# Side chains at the interface of a minibinder and a TRAM domain protein

The target is a TRAM domain-containing protein from Natrialbaceae.

Target sequence: MTNIEIPPDADADRRRALVQEHLEIGDIVEVRSDERTEDHETDVTGELTSFEPGYLEIDGKPLDEGSVRYDEIHTVGKIEST

Starting minibinder: SYLSEEEMRELLEAFRRSPEAFRRRLIELGLSEEAAESILEWAKTPGMSPEQFERNLRAMVERRRAREQ

In silico complex, binder last:
């Protein structure tokens, strides 16, 4: 499995370029990100369904239901489902 | 639902002509203005191989069309 680590100082455009270069629609991905909560990373797993301007759409969900903003992503990787 | 090969070729040709032609073609294929703008922003991002671009474009357009129905 190939994981990418997003540089913490990358801006949103750079983060989008990195994820677009390494992922494809339909991939099952695991995304680790920061939330606004102080000490907790989120780990979201699901199908990549869209590259939205400001966030990765996971499982067709809107941003506030489990999709992940580019500026919050620390790592993202592909998972093989079988 | 699925894009034909002709629809895909016409969409790619529109992209090569201009951002406005691309957006218009997406709308003609049944996408909302919001969806078309989102796909256009994605398409402007460098780094994708031609094969990645075509696969992702097809997938996003097909998924967004299904959503609009």
């Amino acid at each position: 499995m190939t994981n990418i680590e997003i540089p913490p100082d990358a801006d949103a455009d750079r983060r989008r370029a990195l994820v677009q270069e390494h992922l494809e629609i339909g991939d099952i991905v695991e995304v680790r990100s920061d939330e606004r909560t102080e000490d907790h990373e989120t780990d979201v797993t699901g199908e990549l369904t869209s590259f939205e301007p400001g966030y990765l759409e996971i499982d067709g969900k809107p941003l506030d239901e489990g999709s992940v903003r580019y500026d919050e992503i620390h790592t993202v990787g592909k998972i093989e489902s079988t | 639902s699925y894009l034909s090969e002709e629809e895909m070729r016409e969409l790619l040709e529109a992209f090569r002509r201009s951002p406005e032609a691309f957006r218009r073609r997406l709308i003609e294929l049944g996408l909302s203005e919001e969806a078309a703008e989102s796909i256009l922003e994605w398409a402007k991002t460098p780094g994708m191989s031609p094969e990645q671009f075509e696969r992702n474009l097809r997938a996003m357009v097909e998924r967004r069309r299904a959503r609009e129905q």

Every structure and binding outcome here is predicted by computation, not measured.

## Helix 4 and the preceding loop

Round 1 makes P46I+R63Q in the starting binder, which is the template until a better design replaces it. Against the template, the variant loses on predicted affinity. Binder R63, on helix 4, lies against target I25 and T49 and forms a salt bridge with E47, while binder loop residue P46 only grazes target A17. Glutamine cannot supply the bridge's positive charge, but the variant has no reliable pose, and either change could be responsible.

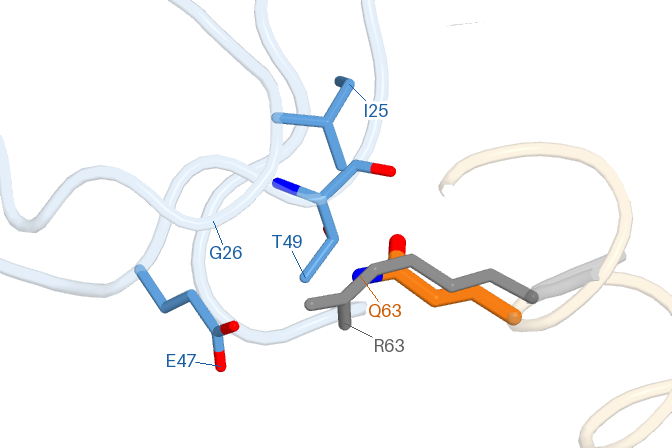
R63Q near target I25, E47 and T49, with the old side chain gray, the new one orange and target residues blue. These views use one predicted model apiece and draw its polar contacts as dashes; the text goes by what most predictions agree on, which may be fewer bonds.

Round 2 tries R63M alone, and the modelled binder appears to hold the target less tightly. Methionine's placement is uncertain. It is long and nonpolar like arginine's stem but cannot pair with target E47, which suggests that packing alone is not enough here.

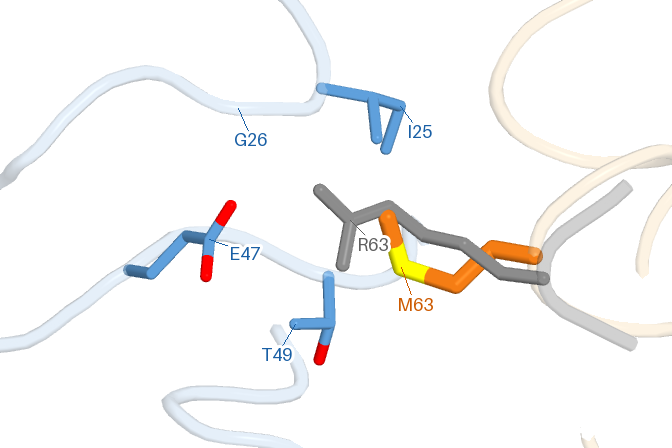
R63M beside target I25, E47 and T49.

Round 3 brings A59M+R64H, and predicted affinity goes down sharply. Binder A59 rests on target I25, and binder R64 forms a salt bridge with target E52. Methionine may crowd the first contact, and the shorter, mostly neutral histidine may lose the second. No dependable structure confirms either idea.

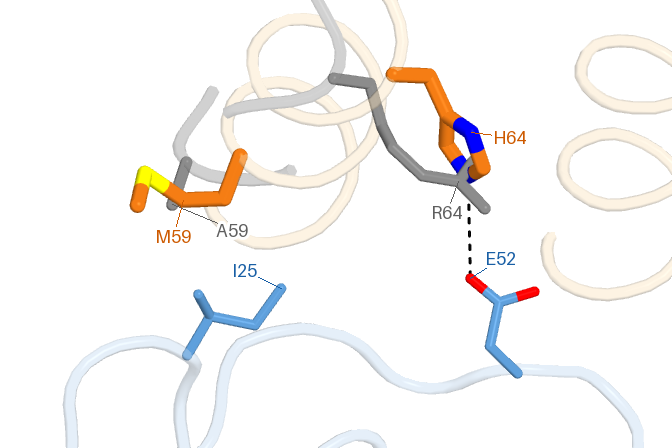
A59M and R64H with target I25 and E52.

In round 4, T45Q+R63K is set against the template, and its computed binding is far inferior. Binder T45, in the loop, sits against target helix residues A17 and Q20, where glutamine may be too long. Lysine keeps arginine's charge but has a different reach and hydrogen-bonding geometry. The new contacts are unresolved, and the two effects cannot be separated.

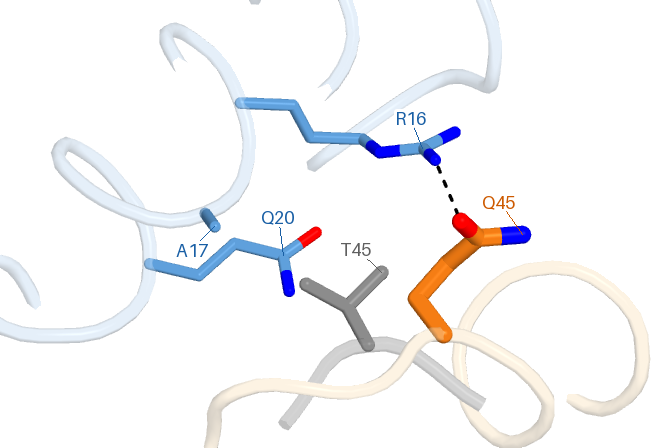
T45Q near target R16, A17 and Q20.

## Around the target's Q20 and E24

Round 5 introduces E41W+W42H on helix 3, which greatly reduces predicted binding. Binder E41 hardly reaches target R16, but binder W42 presses against target Q20 and F51 and makes a backbone hydrogen bond to Q20. A smaller, more polar ring probably covers this patch poorly. However, the model cannot place the variant with confidence, and the added tryptophan may also interfere.

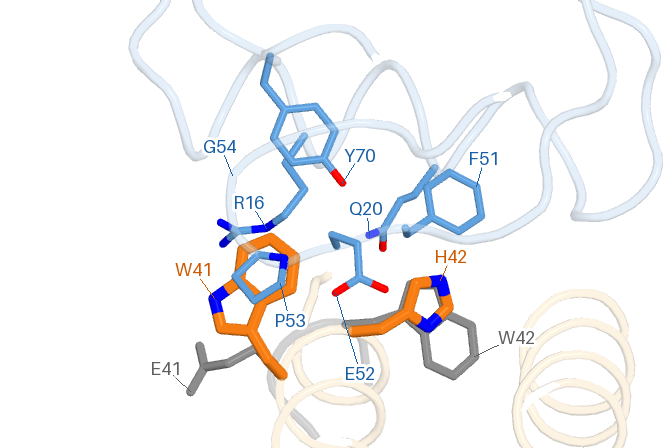
E41W and W42H among target R16, Q20, F51 and P53.

In round 6, W42I+R55F loses heavily to the template on predicted affinity. The binder gives up both its ring against target Q20 and F51 and the salt bridge from its R55 to target E24. Either loss could matter, and no trustworthy pose shows what the replacements do.

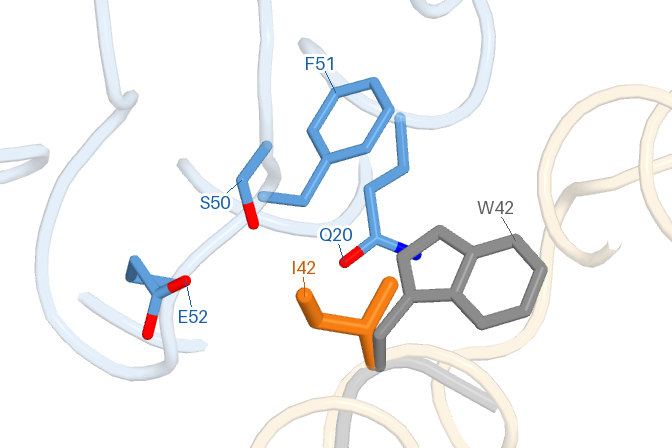
W42I, laid onto the earlier design's pose, with target Q20 and F51.

Round 7 tests M48F+Q52M, and the modelled binder appears to bind about as tightly as before. Binder M48 only brushes target Q20, whereas phenylalanine lies against Q20 and E21. Binder Q52 hydrogen-bonds to the backbone of target E21, whereas methionine stretches along target E21 through E24. Further packing appears with target R16, F51 and P53, yet the extra contact brings no clear gain, and the template stays.

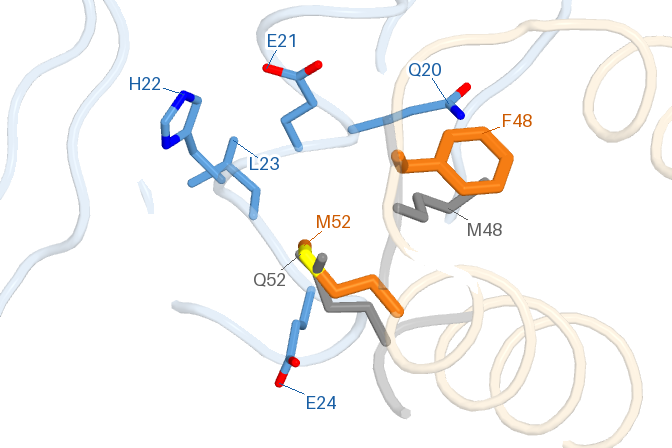
M48F and Q52M along target Q20 through E24.

Round 8 makes W42T alone, and predicted affinity goes down. The new pose is uncertain, but small, polar threonine is unlikely to span target Q20 and F51 as tryptophan does. This single change shows that the side chain at binder position 42 matters in its own right.

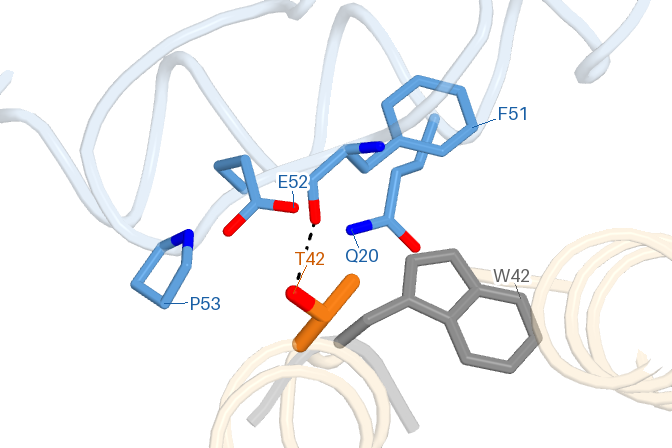
W42T with target Q20, F51, E52 and P53.

In round 9, Q52L is compared with the template, and its computed binding is superior. Leucine trades the hydrogen bond to target E21 for packing against E21, H22 and E24. Even polar residues offer carbon surfaces, and branched leucine may fit these well.

Nearby, binder M48 settles against target Q20, binder R55 against target E24, and binder N56 gains a hydrogen bond to the backbone of target L23, although binder R63 leaves target T49. Some of the benefit may come from this reseating. The Q52L variant becomes the template.

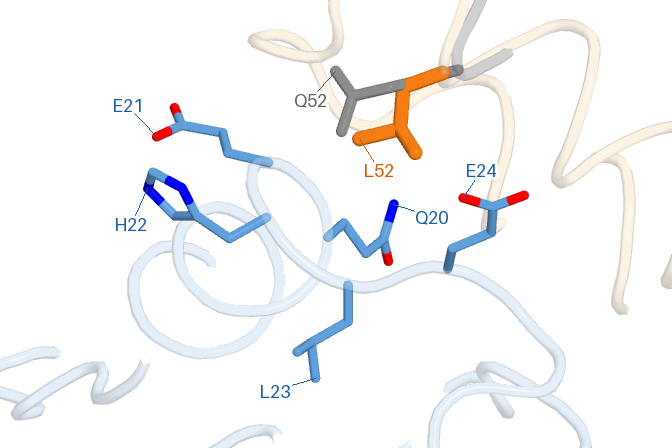
Q52L beside target E21, H22 and E24.

Round 10 tries R55N, which does not appreciably alter predicted binding. Asparagine still lies against target E24 and replaces the salt bridge with a hydrogen bond. A neutral polar partner therefore seems sufficient here. The template keeps R55.

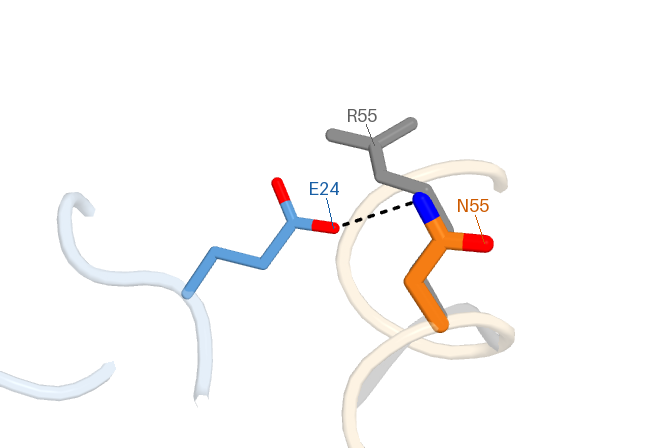
R55N facing target E24.

## The target's I25 and the binder's loop

In round 11, M60K loses by a wide margin on predicted affinity. Binder M60 nestles against target I25 and F51, both hydrophobic. The variant yields no reliable complex, but a likely cost is stripping water from lysine's charged tip to fit it against nonpolar side chains.

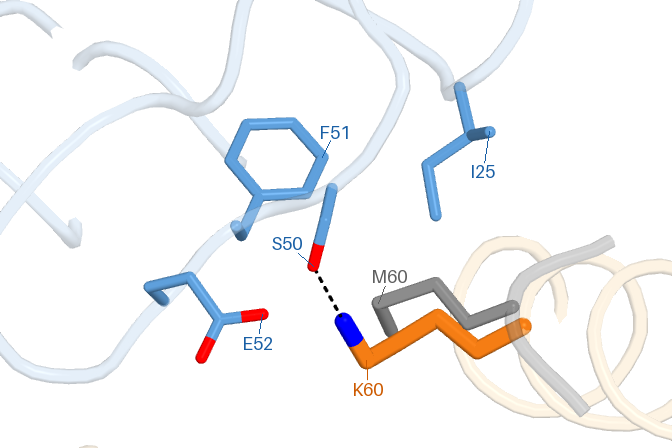
M60K near target I25, S50 and F51.

With G47Q+N56A in round 12, the binder is predicted to hold the target much less tightly. Binder N56 hydrogen-bonds to the backbone of target L23 and I25, which alanine's side chain cannot do. Binder G47 scarcely meets target E21, but replacing glycine can strain a loop. With two changes and no settled pose, both explanations remain open.

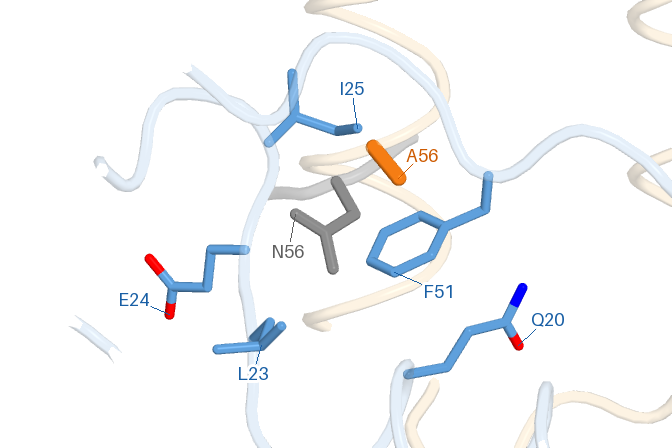
N56A beside target L23, E24, I25 and F51.

Round 13 makes T45V+M48Q, and predicted affinity goes up. Valine has threonine's shape with a methyl in place of the hydroxyl. It gives up a hydrogen bond that threonine makes to target R16 in this template, and packs against R16 as well as A17 and Q20. Binder Q48 lies against target Q20, as methionine does. Better nonpolar packing at position 45 is plausible, but neither change is isolated. Both pass into the template.

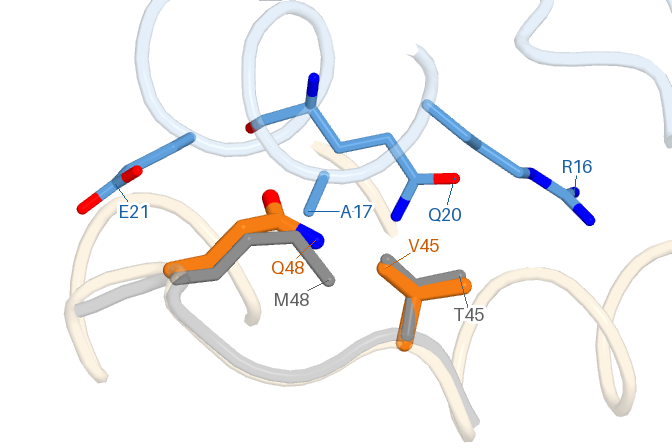
T45V and M48Q with target R16, A17, Q20 and E21.

Round 14 sets V45I+L52S against this template, and its computed binding is far inferior. Isoleucine may overfill valine's place against target R16, A17 and Q20, while serine is probably too small to retain leucine's contact with target E24. The variant's geometry is too uncertain to favor either account.

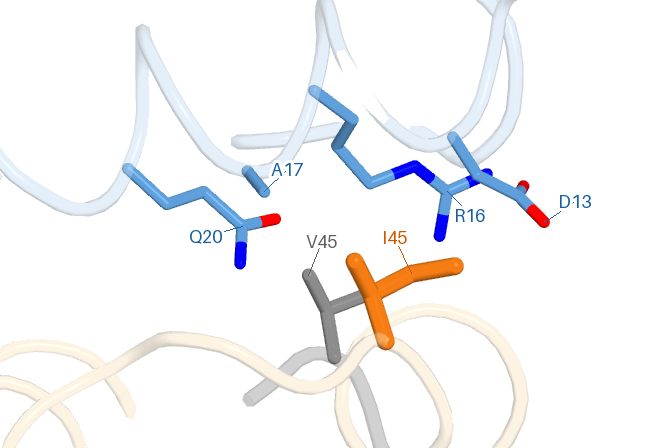
V45I near target R16, A17 and Q20.

Round 15 returns to M60K on the updated template, and it again greatly reduces predicted binding. Methionine here touches target I25, S50 and F51. Lysine stays against I25 and hydrogen-bonds to S50 and the backbone of F51, while binder W42 loses its backbone hydrogen bond to target Q20. The new bonds apparently cannot repay the lost contacts and the cost of a charge at this hydrophobic patch.

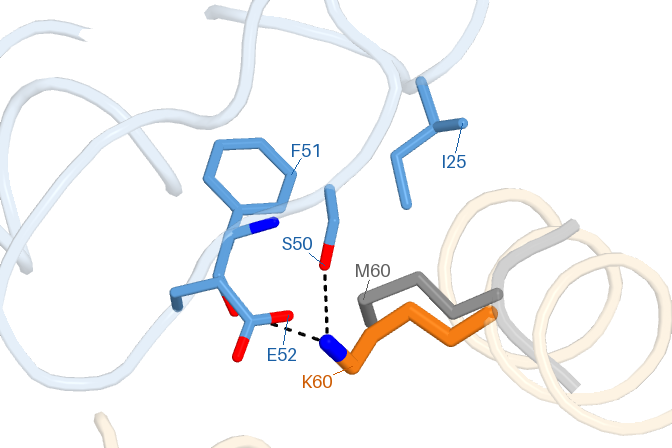
M60K with target I25, S50, F51 and E52.

## Along helices 3 and 4

In round 16, E41L roughly ties with the template on predicted affinity. Glutamate only skims target R16, and leucine finds a contact with target P53. This position seems peripheral, so added packing may count for little. The change is not carried forward.

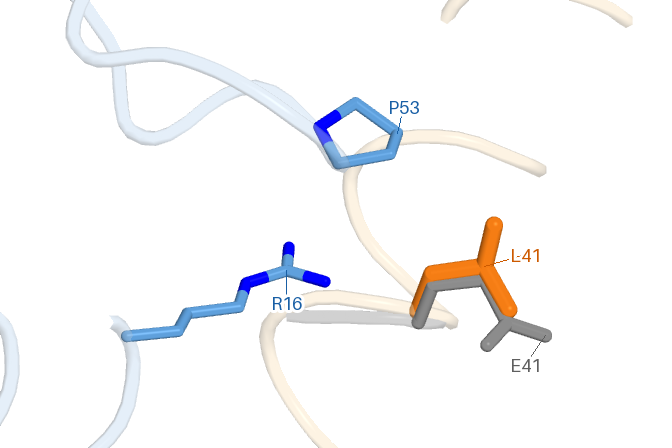
E41L with target R16 and P53.

With R63P in round 17, the modelled binder appears to bind far less tightly. Proline removes the side chain that lies on target I25 and pairs with E47. It also lacks the backbone NH that a helix uses for hydrogen bonding, so it may distort helix 4, though no reliable structure shows this.

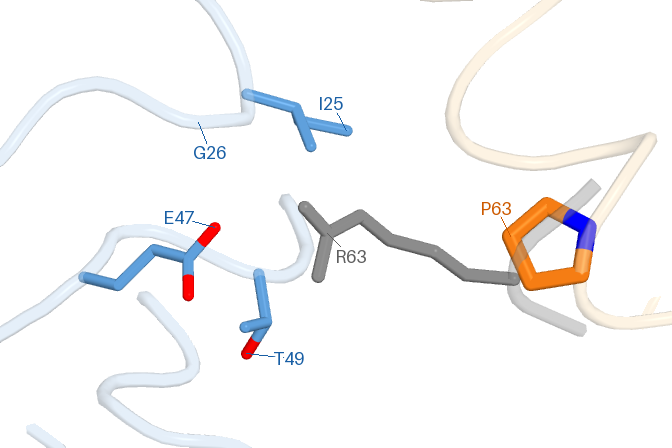
R63P near target I25, E47 and T49.

Round 18 makes W42F, and predicted affinity goes up. Binder F42 keeps the packing against target Q20 and F51 and the backbone hydrogen bond to Q20, so the contacts do not explain the gain. Taken with the histidine, isoleucine and threonine variants, the result suggests a preference for a hydrophobic aromatic ring, with phenylalanine perhaps fitting more easily than tryptophan. The change is kept.

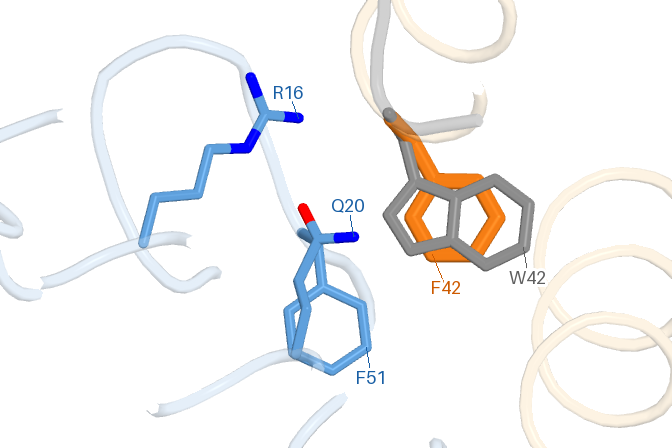
W42F with target R16, Q20 and F51.

## The interface as a whole

The best design carries W42F+T45V+M48Q+Q52L. It is predicted to bind far better than the starting binder, and its interface is modelled with confidence.

Final sequence: SYLSEEEMRELLEAFRRSPEAFRRRLIELGLSEEAAESILEFAKVPGQSPELFERNLRAMVERRRAREQ

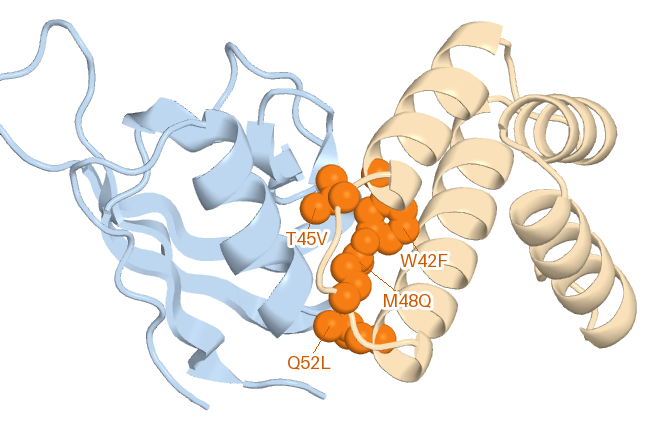
The final complex, with the target pale blue, the binder pale orange and the side chains that differ from the start as orange spheres.

The predictions favor well-fitted nonpolar side chains on the binder: phenylalanine at 42 against target Q20 and F51, leucine at 52 against target E21, H22 and E24, and methionine at 60 against target I25 and F51. In the binder's loop, they favor compact V45 and polar Q48 along the target helix, though only as a tested pair.

They also favor keeping the polar contacts around this core, most clearly binder R63 with target E47. Support for binder N56 bonding to the target backbone, small A59 on target I25, and binder R64 pairing with target E52 comes only from combined changes. Binder S38 and R67 reach target E52 and E57, respectively, but remain untested. Binder position 55 tolerates asparagine, and 41 tolerates leucine.

The predictions argue against lysine at binder position 60, a small polar residue at 42, and replacing the arginine at 63, especially with proline. Extra contacts alone are no reason to expect tighter binding: the size and polarity of each side chain need to suit the patch of target it faces.